Mutating a nanobody against the chaperone SycN

An aspartate projects from a helix of SycN, a type III secretion chaperone from Desulfovibrionaceae, and the CDR2 loop of a designed nanobody surrounds it with hydrogen bonds. Beside it lies a hydrophobic patch. All structures and effects on binding here are computed estimates, not measurements.

Target sequence: MTPHEMLDALSRRTGAALSFNGDGLCRLRFDGRFIVDLEVADEEDAIWLYARLGPLPAGEPGRALMERMMRAHCLGRESGNTLFGLDGEELMAFARVAAAGAGEDTLFTALEDFLDVLAHWADELQQGRWPAP

Starting nanobody: QVQLQESGGGLVQPGGSLRLSCAASGFGIGLNYMYWVRQAPEKGLEWVSTITPRGRYIYYKDSVKGRFTVSRDNAKNTLYLQMNSLKPEDAAQYYCATTGFVNFTELYRGQGTQVTVSS

Backbone model:
């Protein structure tokens, strides 16, 4: 599939009318609070998923959180295909979804996994509980 | 037409068990954070649990931890709540709930199913 075909497949599966804007970006909002950007990377024949988890806590709490994240990231045991990064003081989560060999459900499955990982680390970072709907 | 329909409620004795189901139609739940909430007569809506889209992480209200188990079957578009060791304080109308994700922020909640606990 191409990256655009992958987004079309996601649109069919979810019933949502999804498209990339002029900058190759599709922004989604889950649970009223998780913003996930889907970005087409034509040069890499892929879609990148990315989200901001929030600012890294200052001092020892931030150091300890980074250590936990590095341990969870090791071999993907607790993060799966999700990568973590620090952009300035902002924690970021990423995932690359290759278009080569992609099937009808590839992007959907990647997004399922990504959203689970986001919820876990958002809870760890902000100590928030899920609000009642 | 988007719909959530709860079932499986009923009357049980203290210490008994029930299994609730929530069937979704008109949309797929696979990318949704799904909730169980409950409401006793003349009380506000109370959060019970949340389960992530793939079901890897599940969060419970403290008073139900160890007694309630949430699961989901995305292929069947269904959410479950197994309730064990039921107490009178668990008696309520139980609802499943979720929100949309793209330009669609409305809360969806079913009509609920009644759980009654009495000797």
């Amino acid at each position: 599939m191409t990256p655009h075909e992958m987004l079309d497949a996601l649109s069919r599966r979810t019933g949502a009318a999804l498209s990339f804007n002029g900058d190759g970006l599709c922004r989604l909002r889950f649970d009223g609070r998780f913003i996930v950007d889907l970005e087409v990377a034509d040069e890499e024949d892929a879609i990148w998923l990315y989200a901001r988890l929030g600012p890294l806590p200052a001092g020892e709490p931030g150091r300890a959180l980074m250590e936990r994240m590095m341990r969870a990231h090791c071999l993907g045991r607790e993060s799966g295909n999700t990568l973590f990064g620090l952009d300035g003081e902002e924690l970021m989560a990423f995932a690359r979804v290759a278009a080569a060999g992609a099937g009808e459900d590839t992007l959907f499955t990647a997004l399922e996994d990504f959203l689970d990982v986001l919820a876990h680390w958002a809870d760890e970072l902000q100590q928030g509980r899920w609000p009642a709907p | 037409q988007v719909q959530l329909q709860e079932s499986g409620g009923g009357l049980v004795q203290p210490g008994g068990s029930l299994r609730l189901s929530c069937a979704a139609s008109g949309f797929g739940i696979g990318l949704n954070y799904m909730y169980w909430v409950r409401q006793a007569p003349e009380k506000g809506l109370e959060w019970v649990s949340t389960i992530t889209p793939r079901g890897r992480y599940i969060y419970y209200k403290d008073s139900v931890k160890g007694r309630f188990t949430v699961s989901r079957d995305n292929a069947k578009n269904t959410l479950y709540l197994q309730m064990n060791s039921l107490k009178p304080e668990d008696a309520a109308q139980y609802y499943c709930a979720t929100t949309g994700f793209v330009n669609f922020t409305e809360l969806y909640r079913g009509q609920g199913t009644q759980v009654t606990v009495s000797s």

Numbering runs sequentially along each chain, without antibody conventions, making that aspartate target Asp116. Each round mutates the parent, the best nanobody so far.

Round 1. Would swapping the parent for the p.Tyr33Phe/p.Tyr57Glu/p.Thr99Lys variant improve binding?

Result: Yes, a predicted improvement, and it becomes the parent. In CDR3, Lys99 rests against target Asp31 and Pro133, where threonine only grazed the surface. In CDR1, Phe33 keeps its packing but loses a hydrogen bond to the target's Leu115 backbone. In CDR2, Glu57 leaves target Asp116 and hydrogen-bonds to target His120. This round alone cannot apportion the credit.

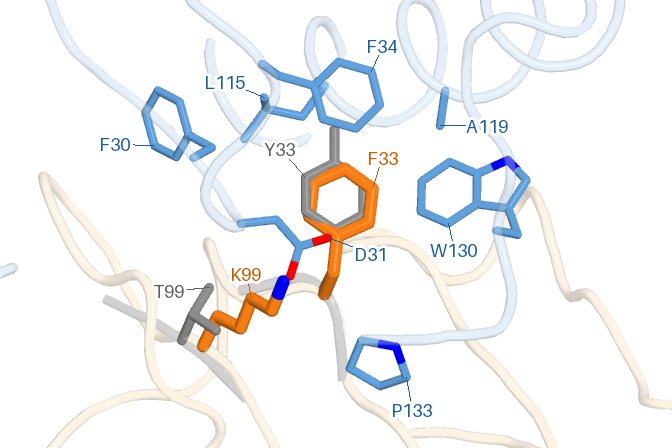
The p.Tyr33Phe/p.Thr99Lys mutations, old side chains gray and new ones orange, with target residues including Asp31, Leu115 and Pro133 in blue. Here and below, any dashes link polar atoms that lie close in one sampled model; the text goes by what most predictions agree on, which may be fewer bonds.

Round 2. How would binding shift if the nanobody took on p.Tyr35Asp/p.Thr52Asn?

Result: It is predicted to weaken sharply, and no reliable complex emerges. The parent's Tyr35, in CDR1, hydrogen-bonds to target Asp31 and Arg33, and its Thr52, in CDR2, to target Asp116. An aspartate would probably fall short of tyrosine's partners and could repel target Asp31.

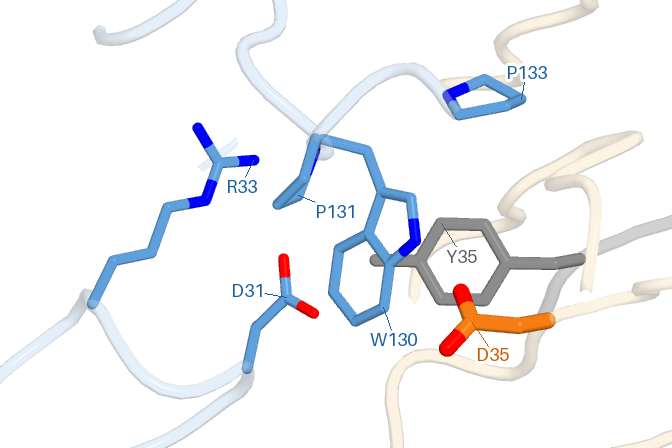
The p.Tyr35Asp mutation with target Asp31, Arg33 and Pro133.

Round 3. Does the p.Phe33Tyr/p.Glu57Tyr variant bind more tightly or more loosely than the parent?

Result: More tightly, by prediction, so both reversions are kept. Tyr33 regains its hydrogen bond to the target's Leu115 backbone, and Tyr57 lies against target Asp116 and His120. The new parent differs from the start only by Lys99, which isolates that lysine as beneficial, perhaps because its positive charge suits target Asp31.

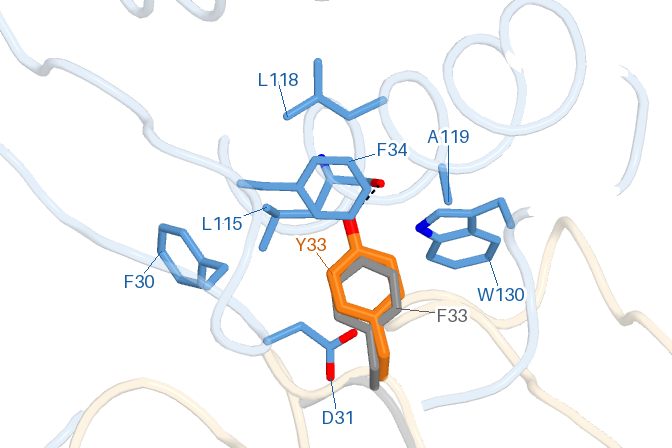
The p.Phe33Tyr mutation with target Phe34, Leu115 and Trp130.

Round 4. Would p.Tyr33Thr/p.Arg54Tyr improve on the parent?

Result: No, a large predicted setback, with the binding position uncertain. The parent's Tyr33 ring nestles among target Phe34, Leu115, Ala119 and Trp130, while its Arg54, in CDR2, forms salt bridges with target Glu112 and Asp113. Losing the ring, the charge or both probably explains the drop.

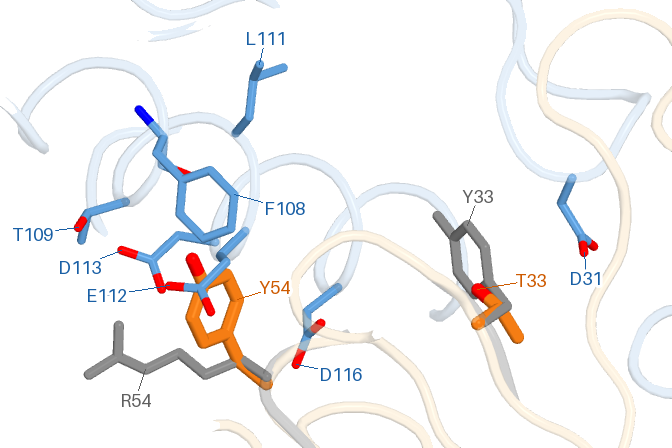
The p.Tyr33Thr/p.Arg54Tyr variant laid onto the parent's pose, with target Asp31, Glu112 and Asp113.

Round 5. How would binding respond to p.Tyr35Phe/p.Phe101Trp?

Result: It is expected to weaken greatly. Lacking a hydroxyl, Phe35 loses the hydrogen bonds to target Asp31 and Arg33. In CDR3, Trp101 adds contacts with target Leu18, Leu28 and the Arg29 backbone. Either these fail to repay the lost bonds, or the larger ring carries its own cost.

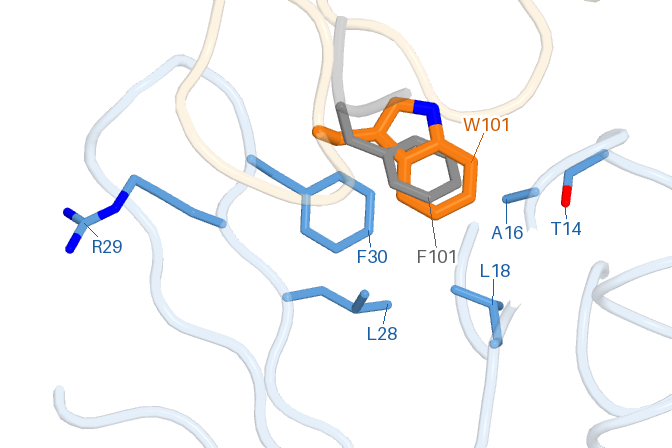
The p.Phe101Trp mutation with target Thr14, Leu18, Leu28 and Phe30.

Round 6. Is binding tighter or looser with p.Tyr33Val/p.Arg54His/p.Lys99Tyr?

Result: Much looser, as modelled. Val33 touches only target Asp31, abandoning the hydrophobic patch, and His54 lacks arginine's salt bridges. Tyr99 gains a hydrogen bond to the target's Pro131 backbone, apparently too little to compensate.

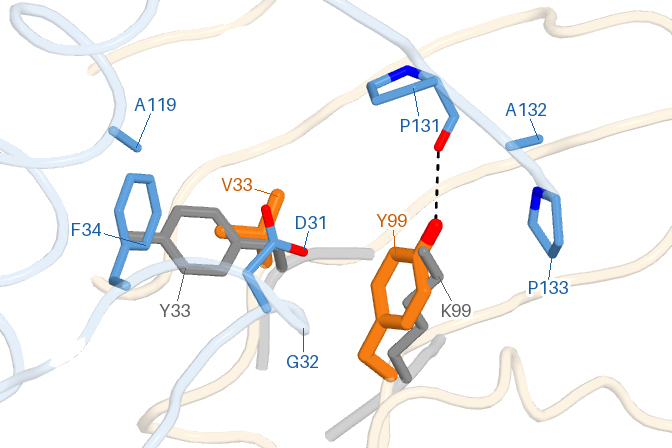
The p.Tyr33Val/p.Lys99Tyr mutations with target Asp31, Phe34 and Pro131.

Round 7. Would trading the parent for p.Arg56Asn/p.Phe101Met improve binding?

Result: Yes, a computed improvement, and both mutations carry forward. In CDR2, Asn56 gives up arginine's contact with target Glu78 but hydrogen-bonds to target Asp116 through its side chain as well as its backbone. Met101 covers target Thr14 and Phe30, as phenylalanine did. The added bond or methionine's flexibility could be responsible.

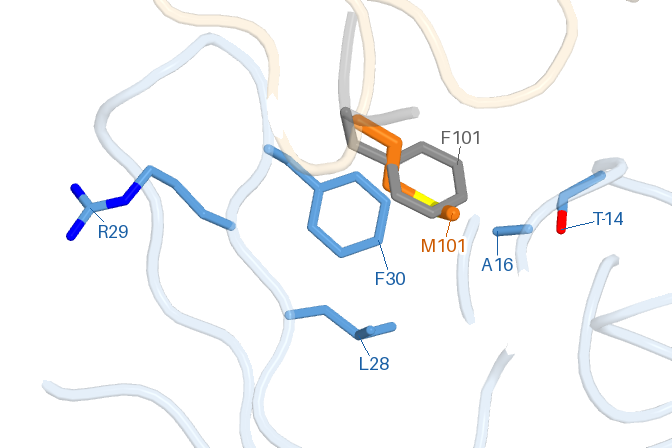
The p.Phe101Met mutation with target Thr14 and Phe30.

Round 8. How would binding shift with p.Tyr33Arg/p.Thr52Ala/p.Tyr57Asp?

Result: It is predicted to fall steeply, and the nanobody cannot be placed reliably. Judging from the parent, Arg33 brings charge to a hydrophobic patch, Ala52 lacks the hydroxyl that bonds to target Asp116, and Asp57 puts an acid beside that same aspartate.

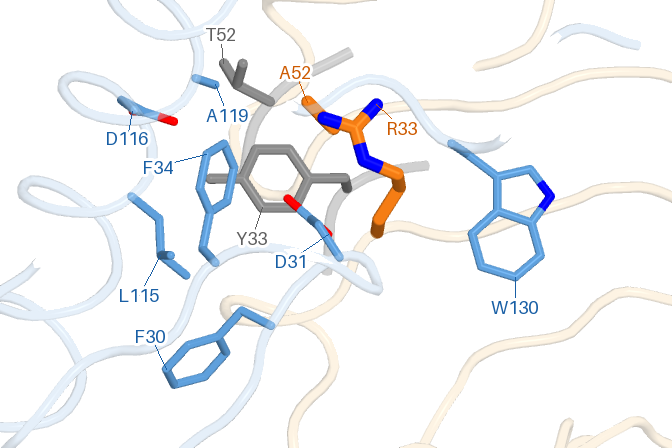
The p.Tyr33Arg/p.Thr52Ala mutations with target Phe34, Leu115 and Asp116.

Round 9. Does p.Tyr33Arg/p.Asn56Arg/p.Gly100Arg tighten or loosen the parent's hold?

Result: The predicted hold is far looser, with no trustworthy arrangement. The nanobody loses its Tyr33 ring and the Asn56 side-chain bond to target Asp116. Arginine may also crowd CDR3, where Gly100 only brushes target Phe30 and Asp31.

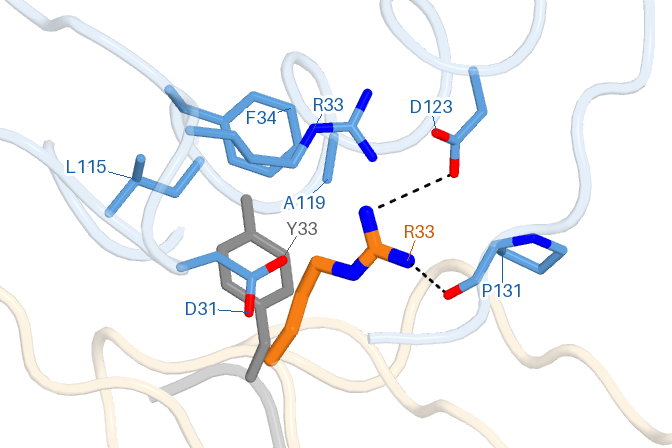
The p.Tyr33Arg mutation with target Asp31, Phe34 and Leu115.

Round 10. Would p.Tyr33Ser/p.Lys99Thr make a better binder than the parent?

Result: No, a major predicted setback, without a dependable structure. Serine is presumably too small to replace tyrosine against target Phe34 and Leu115, and threonine undoes the helpful lysine beside target Asp31 and Pro133.

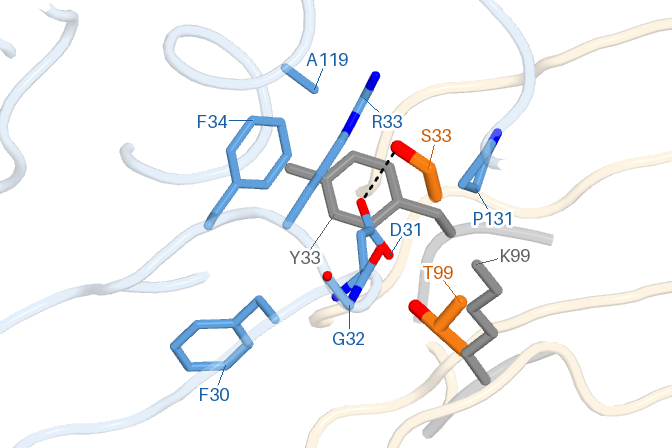
The p.Tyr33Ser/p.Lys99Thr mutations with target Asp31, Phe34 and Ala119.

Round 11. What would p.Thr50Ile/p.Thr52Gln/p.Arg54Thr do to binding?

Result: Modelled binding weakens severely, and its geometry is unclear. In the parent's CDR2, Thr50 hydrogen-bonds to the target's Pro131 backbone, Thr52 bonds to target Asp116, and Arg54 pairs with target Glu112 and Asp113. The lost hydroxyls, glutamine's length and the missing charge could each contribute.

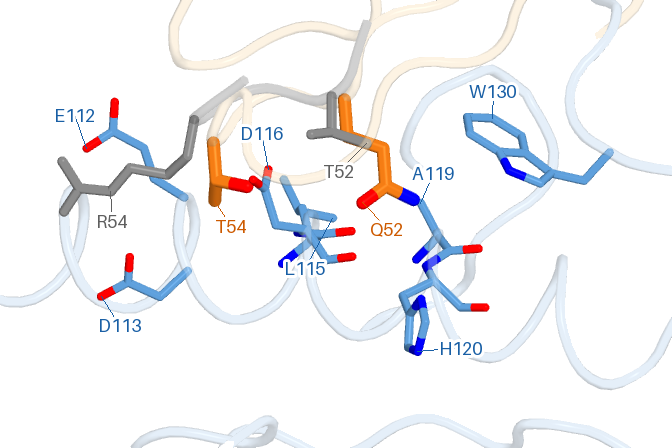
The p.Thr52Gln/p.Arg54Thr mutations laid onto the parent's pose, with target Glu112, Asp113 and Asp116.

Round 12. Does the p.Tyr35Leu/p.Thr50Gln variant bind more tightly or more loosely?

Result: Far more loosely, by prediction, and no convincing complex forms. Leucine cannot make tyrosine's hydrogen bonds to target Asp31 and Arg33, and glutamine may be too long for threonine's place against target Trp130 and Pro131.

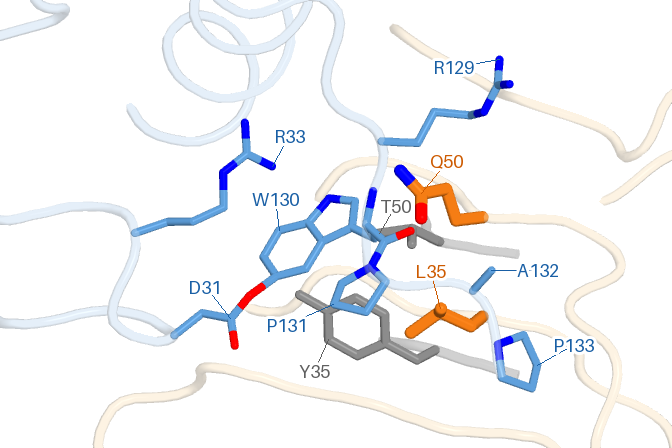
The p.Tyr35Leu/p.Thr50Gln mutations with target Asp31, Arg33, Trp130 and Pro131.

Round 13. Would replacing the parent with p.Lys99Thr/p.Met101Gly help?

Result: No, the computed setback is large. Thr99 hydrogen-bonds to target Asp31 and avoids lysine's like-charge encounter with target Arg33, but loses target Pro133. Gly101 has no side chain to cover target Thr14 and Phe30. The lost packing seems to outweigh the gains.

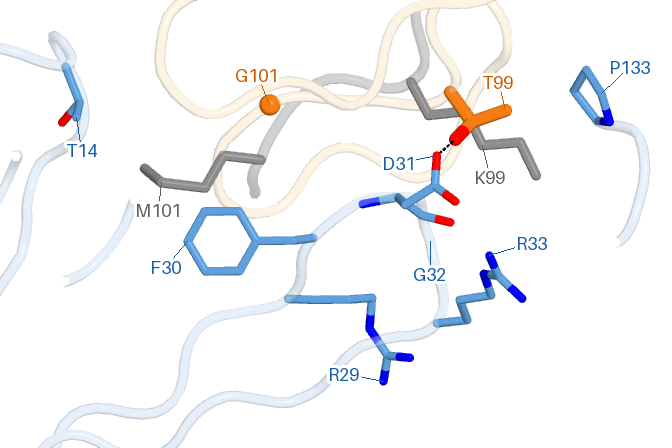
The p.Lys99Thr/p.Met101Gly mutations with target Thr14, Phe30, Asp31 and Pro133.

Round 14. How would binding change if CDR1 took on p.Gly30Ser/p.Leu31Asn?

Result: It is expected to weaken drastically, with the placement in doubt. The parent's Gly30 hardly meets the target, but its Leu31 sits among target Phe30, Phe108, Leu111 and Leu115. Polar asparagine probably suits this greasy pocket poorly, though serine may share the blame.

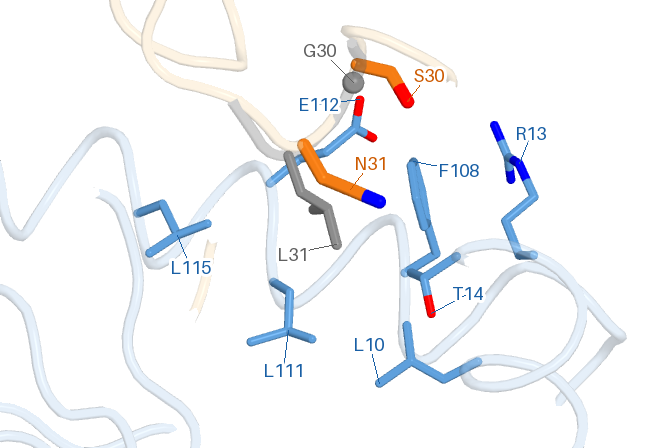
The p.Gly30Ser/p.Leu31Asn variant laid onto the parent's pose, with target Phe108, Leu111 and Leu115.

Round 15. Is binding tighter or looser after p.Tyr35Arg/p.Thr52Ile/p.Tyr57Ser?

Result: Much looser in the prediction, which settles on no reliable fit. Ile52 cannot supply threonine's hydrogen bond to target Asp116, and Ser57 has no ring to lay against target His120. The nanobody's Arg35 might attract target Asp31 but repel target Arg33.

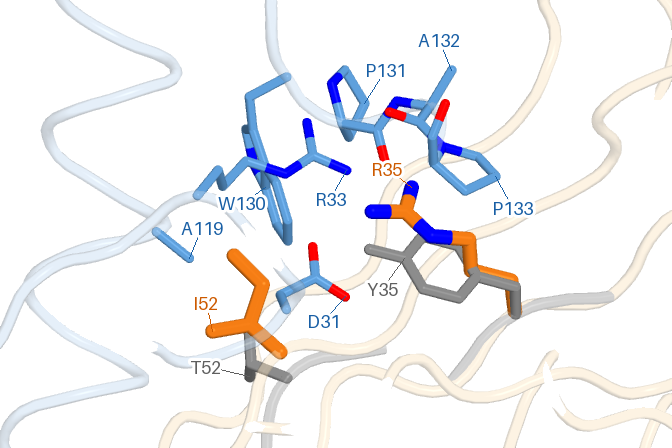
The p.Tyr35Arg/p.Thr52Ile mutations laid onto the parent's pose, with target Asp31, Arg33 and Trp130.

Round 16. Would p.Pro53Tyr/p.Asn56Arg/p.Met101Gly improve on the parent?

Result: No, a predicted setback. In CDR2, where proline touched only target Leu115, Tyr53 also reaches target Asp31, Phe34 and Ala119. It seems to displace the nanobody's Tyr33, which loses target Leu115 and Trp130. Arg56 trades hydrogen bonds for a salt bridge with target Asp116, and Gly101 makes no lasting contact.

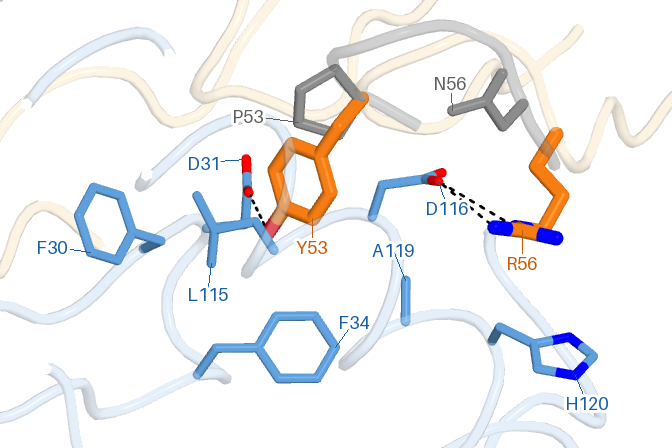
The p.Pro53Tyr/p.Asn56Arg mutations with target Phe34, Leu115, Asp116 and His120.

The best design comes from round 7. It carries p.Arg56Asn/p.Thr99Lys/p.Phe101Met relative to the start and is predicted to bind far better, with a confidently modelled interface.

Final nanobody: QVQLQESGGGLVQPGGSLRLSCAASGFGIGLNYMYWVRQAPEKGLEWVSTITPRGNYIYYKDSVKGRFTVSRDNAKNTLYLQMNSLKPEDAAQYYCATKGMVNFTELYRGQGTQVTVSS

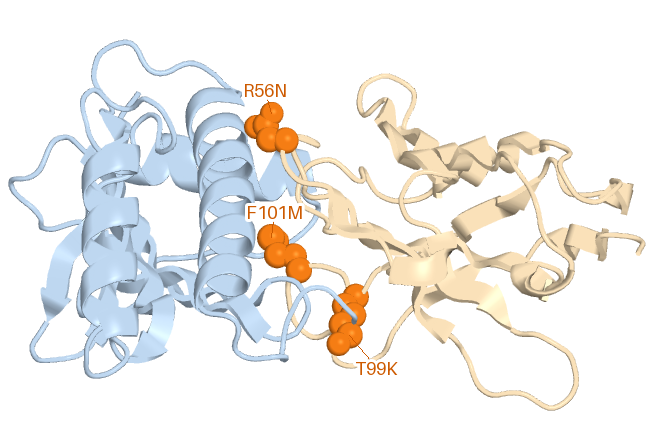
The final complex, target pale blue and nanobody pale orange, with side chains that differ from the start as orange spheres.

The predictions favor a nanobody that fills the hydrophobic patch around target Leu115 with Leu31 and an aromatic ring at position 33, while Tyr35 offers its hydroxyl to target Asp31 and Arg33. Along the acidic helix, they favor compact hydrogen-bond donors, Thr52 and Asn56, around target Asp116, a positive Arg54 facing target Glu112 and Asp113, and Tyr57 against target His120. Thr50 and Lys99 hold the target's C-terminal tail, and a hydrophobic side chain such as Met101 covers target Thr14 and Phe30.

They disfavor variants that shrink or charge position 33, replace Tyr35, make position 31 polar, lose Thr52 or Arg54, enlarge Pro53 or strip position 101 to glycine. Only the benefit of Lys99 is isolated; the other preferences are inferred from mutations made together.